User: What chemical problem does this site on holo-[acyl-carrier-protein] synthase from Gammaproteobacteria pose for a nanobody?

Target: MIVSIGTDICSLSRIESAWRRFGDRFVERVLSAGERRAFYELAVANRAAYLCKRFAAKEALGKALGTGIGAGISWQHMEVRRRRGEAPEVVLSGEAKVRADAMGVERIHLSLSDEKDFALAFAVFESR

Starting nanobody: EVQLVESGGGLVQAGESLRLSCAASGSISSHDLAGWYRQPPGKQREGVAAILSESLALYAESVKGRFAISKANAKNTVYLQMNSLRPEDTAVYYCKVEALTGDYWGQGTQVTVSS

Predicted starting complex, target first:
Amino acid sequence: MIVSIGTDICSLSRIESAWRRFGDRFVERVLSAGERRAFYELAVANRAAYLCKRFAAKEALGKALGTGIGAGISWQHMEVRRRRGEAPEVVLSGEAKVRADAMGVERIHLSLSDEKDFALAFAVFESR
Amino acid sequence: EVQLVESGGGLVQAGESLRLSCAASGSISSHDLAGWYRQPPGKQREGVAAILSESLALYAESVKGRFAISKANAKNTVYLQMNSLRPEDTAVYYCKVEALTGDYWGQGTQVTVSS
């Protein structure tokens, strides 16, 4: 049963502007340690799109939690993992996991899409 | 088209606080990048703070811990709370909003911090 959904669209140029001005501090705020490792392994030309997709994904997850990010829900409570040729996998921790568990969430589905100027994320929280 | 108007500047003593406001004529989306810049006398304009969401604010190292940026989207207003002001914070402060429709700048408000 679907218990919640969330969606977000993110401007690549806005993300690039924040990254250019604040550098690693912006990256460290948005990306988990595992995501940062994957990010720095990418060719430089692909990094902005990765960051934009992760930003959109975490905003969408915050909306699906019913809270948005903030009020105890951190960017660091969310990790989006992607193996080559597989759908994105979401791992929640901390207060985000506590809240998802309280909602009865058993599975999280995430779809990511991007065009040259934008990234879109769509999250579905599923119970038994 | 968005017009930005800054207010709240003025002359204060070192150690005092000021709150700057930036009122927008149009809607500020929760996804717009809002920020504050400053131009000290005889120097280049520099970034002070930016906010992408209510939970994601970023600061120049020189102001971290003293300044706080916030955004009230329902009021189309961006704020900069400036605490523990120092003479080196003296500058013209500008609001900027980076939206899908383009980049918008305010006219600036003067902040002067005397010893």

Reply: The site is mostly helical and mixes aromatic side chains with arginines, so a binder must cover greasy surface while accommodating positive charge. Every structure and change in binding described here comes from computation, not measurement. Numbering runs sequentially along each chain, with no antibody scheme.

User: With the starting nanobody as the current lead, what do L33Y, S55L, E98M and L100N do?

Reply: This step is predicted to be strongly deleterious, and no reliable bound structure emerges. In the lead, binder Ser55 hydrogen-bonds to target Trp75 and the Ile69 backbone, while binder Glu98 pairs with target Arg21. Leucine and methionine cannot make those side-chain bonds, though no single replacement can be blamed.

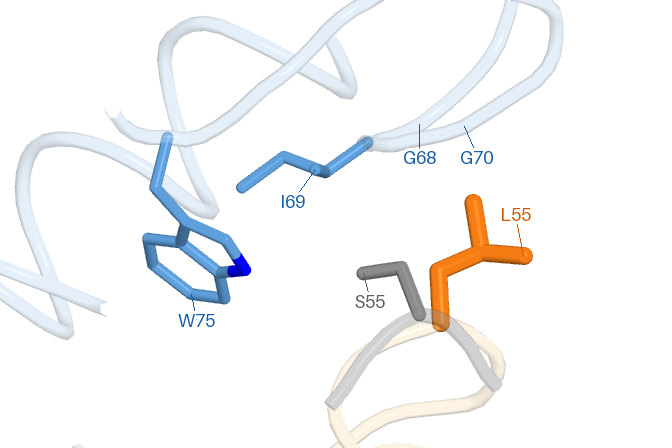
S55L is shown near target Ile69 and Trp75, with the old side chain gray, the new one orange and target residues blue. In every panel, a dashed line is a polar contact in that particular model; the text goes by what most predictions agree on, which may be fewer bonds.

User: What about L58R alone, in CDR2?

Reply: It is predicted to be strongly deleterious. Binder Leu58 rests against target Phe22 and Phe26, and with arginine the model finds no convincing pose. A positive charge probably suits this aromatic patch poorly, especially with the target's arginines nearby.

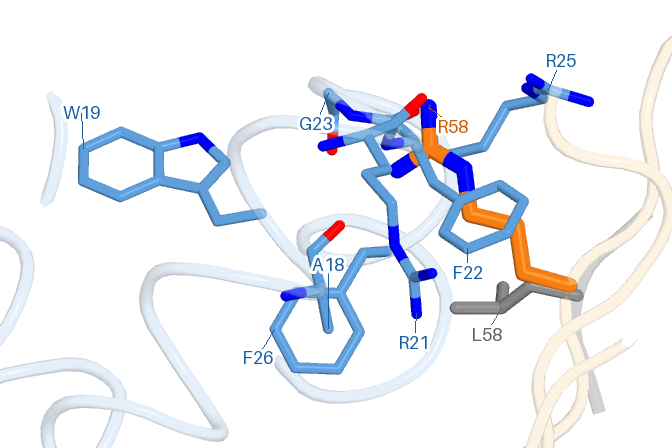
L58R is shown with target Arg21, Phe22, Arg25 and Phe26.

User: And D32E, L33Y, S53G and S55N?

Reply: Together they are predicted to be highly deleterious, leaving the pose uncertain. Binder Asp32 and Ser53 only graze the target, so disturbing Ser55's hydrogen bonds or Leu33's contact with target Arg14 seems the likelier cause.

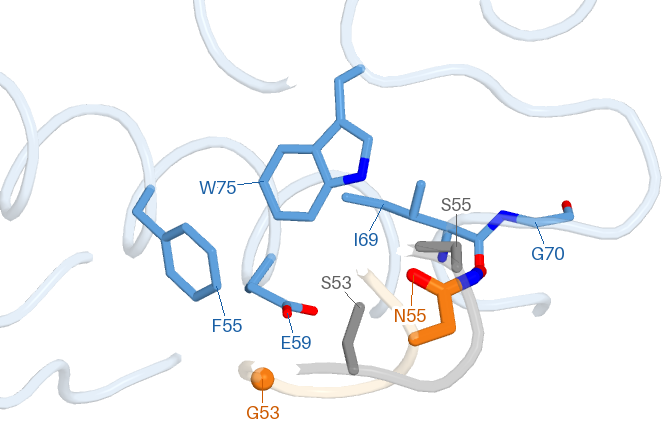
S55N and S53G are shown with target Glu59, Ile69 and Trp75.

User: How do L52I, L56G, A57L and L58A fare?

Reply: The predicted effect is severely deleterious, with no dependable pose. The binder's three CDR2 leucines cover target Phe22, Phe26, Phe55 and Trp75 between them. Glycine and alanine would strip away much of that nonpolar cover.

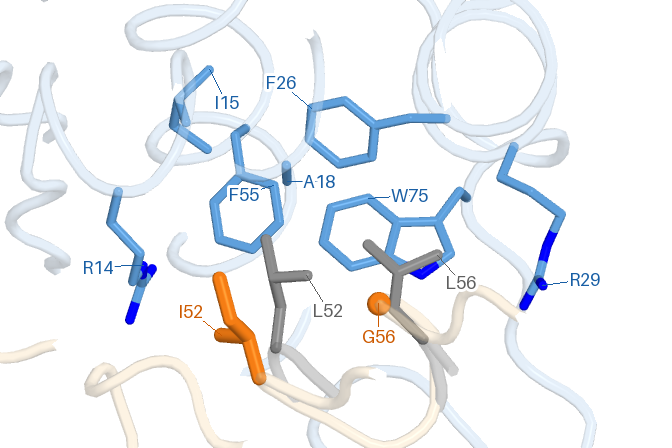
L52I and L56G are shown with target Phe26, Phe55 and Trp75.

User: What of H31R, L52E, L56Y and L58Y?

Reply: This set is predicted to be strongly deleterious, and the binder cannot be placed with confidence. Glutamate puts a charge where binder Leu52 meets target Ala18, Phe26 and Phe55, and the tyrosines may crowd the neighbouring leucine sites.

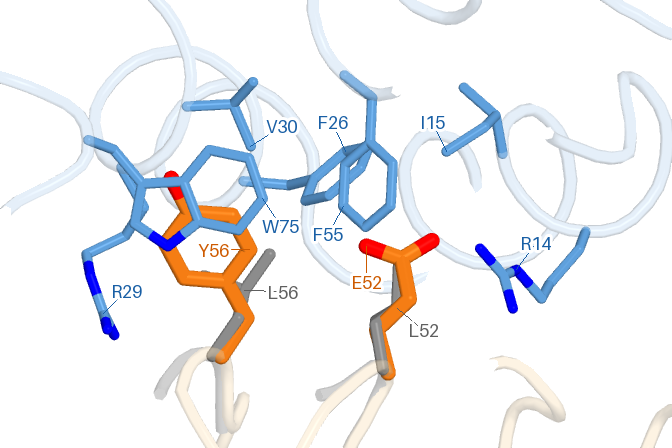
L56Y and L52E are shown with target Phe26, Arg29 and Phe55.

User: What does L56V do by itself?

Reply: It is predicted to be strongly deleterious, with no trustworthy complex. Binder Leu56 nestles among target Phe26, Arg29, Phe55 and Trp75. Valine is nonpolar too, but shorter and branched close to the backbone, so reach and shape appear to matter.

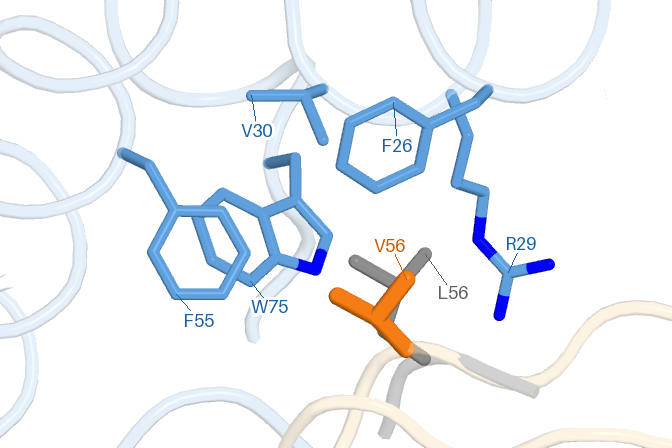
L56V is shown with target Phe26, Val30, Phe55 and Trp75.

User: And S55P, L56G, L58M and L100A?

Reply: A strongly deleterious effect is predicted, again without a settled pose. Proline removes binder Ser55's hydroxyl and constrains the loop, while glycine empties the space Leu56 fills. Either could hide whatever methionine does at position 58.

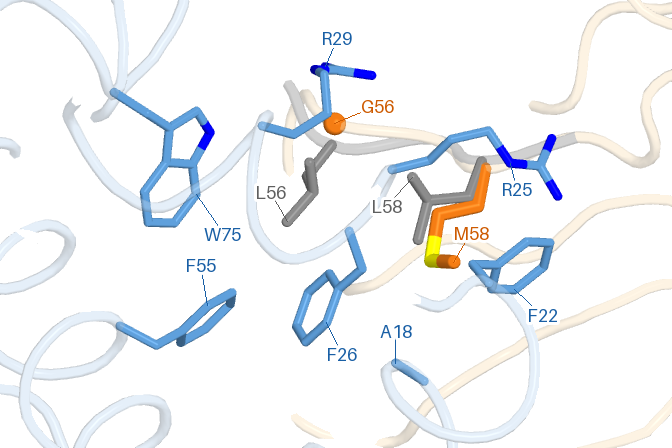
L58M and L56G are shown with target Phe22, Phe26 and Trp75.

User: How about L52V, L56I, L58E and E98T?

Reply: These are predicted to be severely deleterious, and no clear binding mode remains. Valine and isoleucine reshape the binder's contacts with target Phe26 and Phe55, glutamate brings charge to target Phe22, and threonine cannot form a salt bridge with target Arg21.

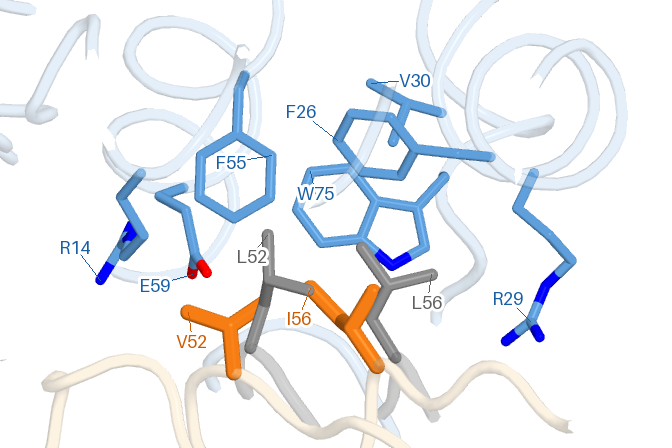
L56I and L52V are shown with target Phe26, Phe55 and Trp75.

User: What comes of H31E, D32Q, S55I and E98M?

Reply: The combination is predicted to be highly deleterious and yields no credible pose. As in the first step, binder Ser55 and Glu98 both turn nonpolar, which plausibly costs their bonds to target Trp75, Ser17 and Arg21.

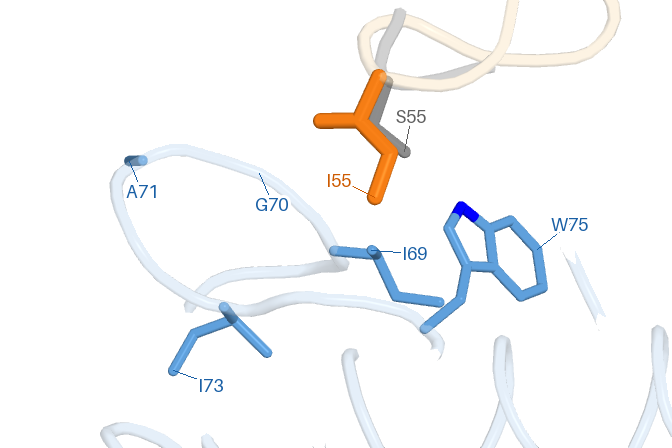
S55I is shown with target Ile69, Gly70 and Trp75.

User: What does Y59D do, in CDR2?

Reply: It is predicted to be beneficial, and the variant becomes the current lead. Binder Tyr59 holds target Arg25 through a backbone hydrogen bond. Aspartate keeps that bond and adds a salt bridge, which apparently outweighs binder Lys64 now lying near the same arginine.

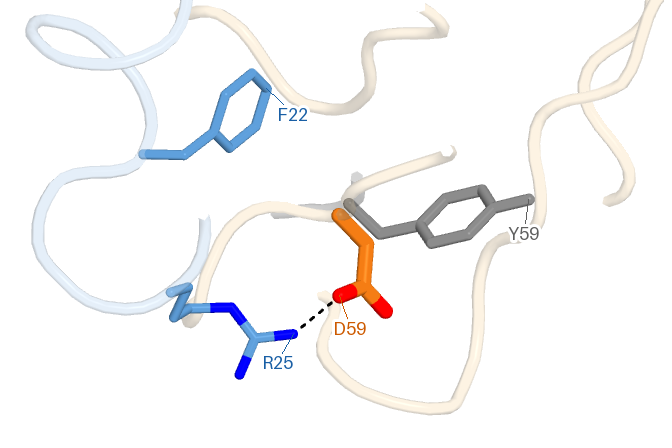
Y59D is shown with target Phe22 and Arg25.

User: And D32N, S53G, E98V and L100I on that lead?

Reply: This step is predicted to be strongly deleterious, with the pose unresolved. Valine cannot reproduce binder Glu98's hydrogen bond to target Ser17 or its salt bridge with Arg21, although the other replacements may contribute.

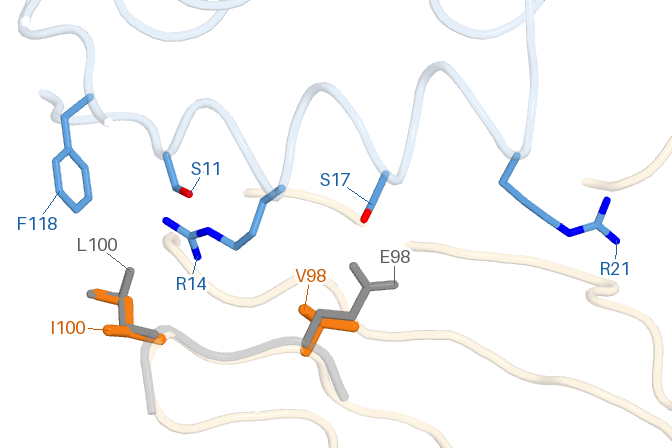
E98V and L100I are shown with target Ser17, Arg21 and Phe118.

User: What about L33R, A50L, S55L and A57Q?

Reply: They are predicted to be strongly deleterious. Binder Arg33 sets a positive charge beside target Arg14, where leucine makes a nonpolar contact. Binder Leu55 touches target Trp75 but loses all of serine's hydrogen bonds. Positions 50 and 57 keep their contacts, and binder Ser53 gains a bond to target Glu59, but bonds to target Arg14, Ser17 and Arg21 disappear.

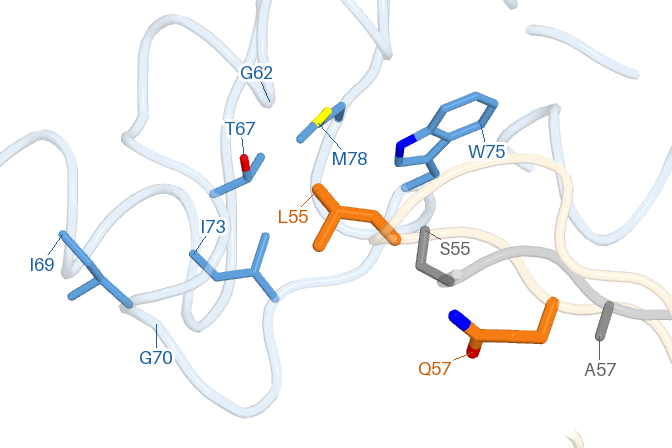
S55L and A57Q are shown with target Ile69, Gly70 and Trp75.

User: How does D59F compare with the lead?

Reply: It is predicted to be deleterious. Binder Phe59 retains the backbone bond to target Arg25 but gives up the salt bridge. Aspartate outperforms both aromatic residues here, which points to its charge as the useful feature.

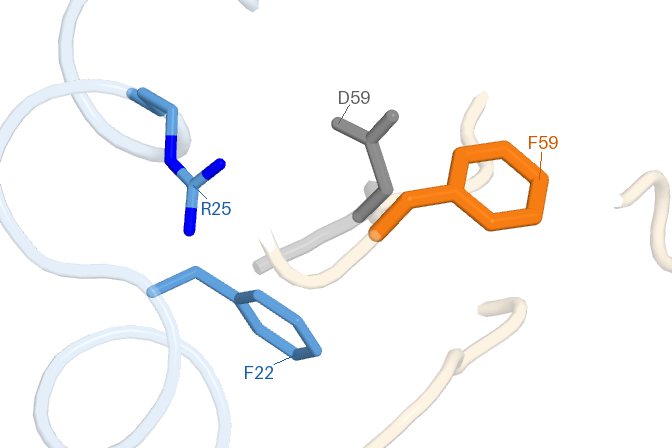
D59F is shown with target Phe22 and Arg25.

User: And D32Y, L52D, S53E and L100Q?

Reply: The prediction is strongly deleterious, with no reliable placement. Aspartate replaces binder Leu52 against the target's phenylalanines, and binder Glu53 could repel target Glu59. Negative charge probably helps only where it has a partner.

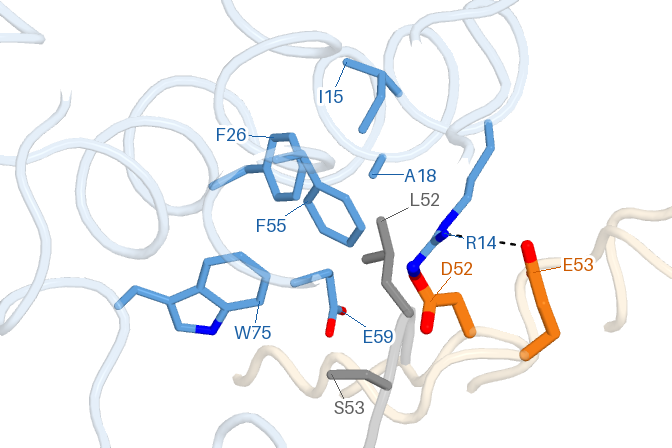
L52D and S53E are shown with target Phe26, Phe55 and Glu59.

User: What do H31K, L56M, A57T and L100G do?

Reply: This step is predicted to be beneficial, and all four replacements pass into the current lead. Binder Lys31 trades histidine's backbone bond to target Arg14 for a salt bridge with Asp8 and a bond to the Ile9 backbone, despite nearby Arg14 and Lys63. Flexible binder Met56 keeps leucine's contacts and also reaches target Val30.

Binder Thr57 preserves the backbone bond to target Arg29, while Gly100 lets go of target Phe118. Binder Ser55 loses its bond to target Ile69 and gains another to Trp75. The improvement cannot be assigned to any one replacement.

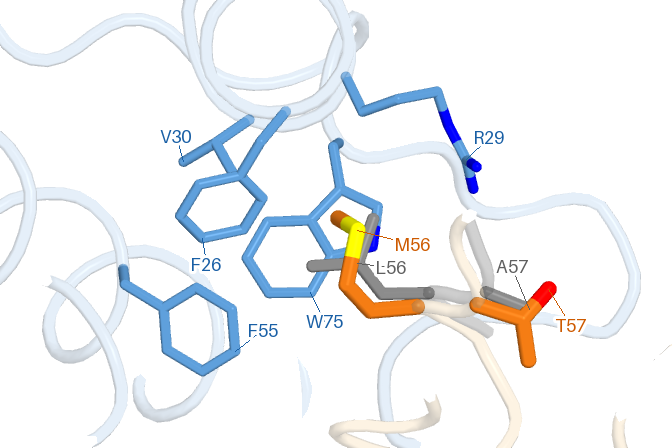
L56M and A57T are shown with target Arg29, Val30 and Trp75.

User: What about L33H, S55D, M56L and L58F?

Reply: These are predicted to be strongly deleterious. Binder His33 still meets target Arg14, and Phe58 spreads onto target Arg25 and Arg29. However, binder Asp55 loses the bonds to target Trp75, and Leu56 touches only target Arg29 and Phe55. Leucine reaches more partners in earlier leads, so its altered neighbours may displace the loop. Binder Leu52 also leaves target Phe55, and Glu61 loses its salt bridge with target Arg25.

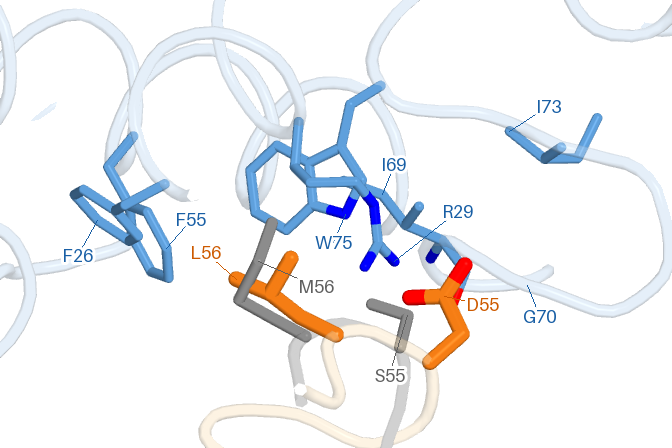
M56L and S55D are shown with target Arg29, Phe55, Ile69 and Trp75.

User: And L33W, L52Y, L58I and E98S?

Reply: The set is predicted to be deleterious, so the current lead stands. Binder Trp33 extends onto target Ala18, Phe26 and Phe55, while Tyr52 keeps only Phe55. Binder Ile58 adds target Arg25, but Met56 slips off target Phe26, and Ser98 loses the bonds to target Ser17 and Arg21. Binder Lys96 also sits near that arginine, so the added packing may not repay the poorer charge balance.

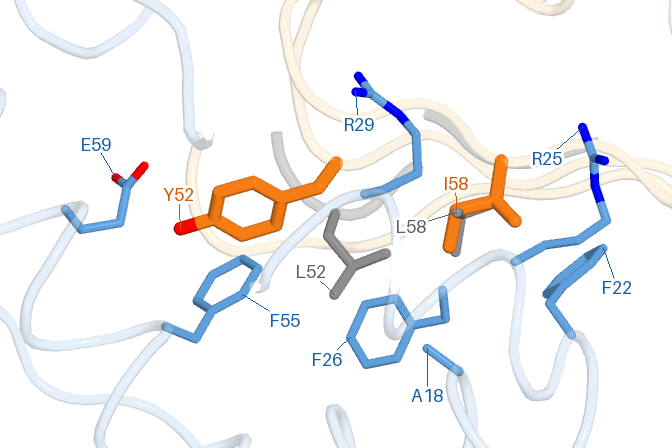
L58I and L52Y are shown with target Phe22, Phe26 and Phe55.

User: Which design is best overall, and what does this target want?

Reply: The best carries H31K, L56M, A57T, Y59D and L100G. It is predicted to bind far better than the start, with a confidently modelled interface.

Final nanobody: EVQLVESGGGLVQAGESLRLSCAASGSISSKDLAGWYRQPPGKQREGVAAILSESMTLDAESVKGRFAISKANAKNTVYLQMNSLRPEDTAVYYCKVEAGTGDYWGQGTQVTVSS

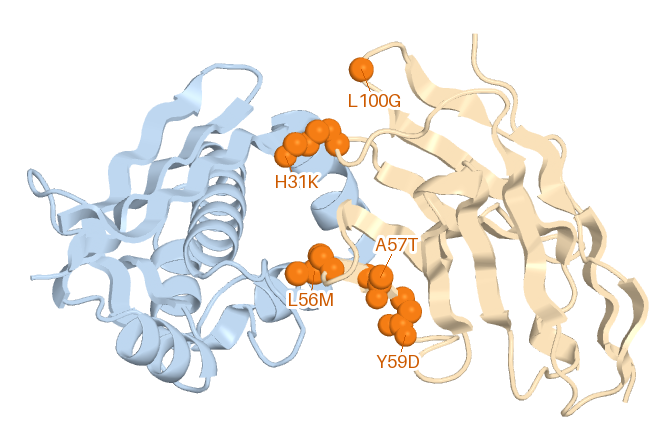
The final complex is shown with the target pale blue, the binder pale orange and the changed side chains as orange spheres.

The predictions favor a nonpolar CDR2 core against target Phe22, Phe26, Phe55 and Trp75: leucine at binder positions 52 and 58, and methionine or leucine at 56. Beside it, binder Ser55 hydrogen-bonds to target Trp75, and the backbone at 55 and 57 holds target Arg29.

Around that core, they favor paired charges: binder Asp59 and Glu61 with target Arg25, and binder Glu98, joined by Tyr37, with target Arg21. Binder Lys31 near target Asp8 may help too, while the contact from position 100 appears dispensable.

They disfavor shortening position 56 to valine, putting arginine at 58 and giving up the charge at 59. Charging position 52 or replacing Leu33, Ser55 or Glu98 also looks risky, though that evidence comes only from combined replacements.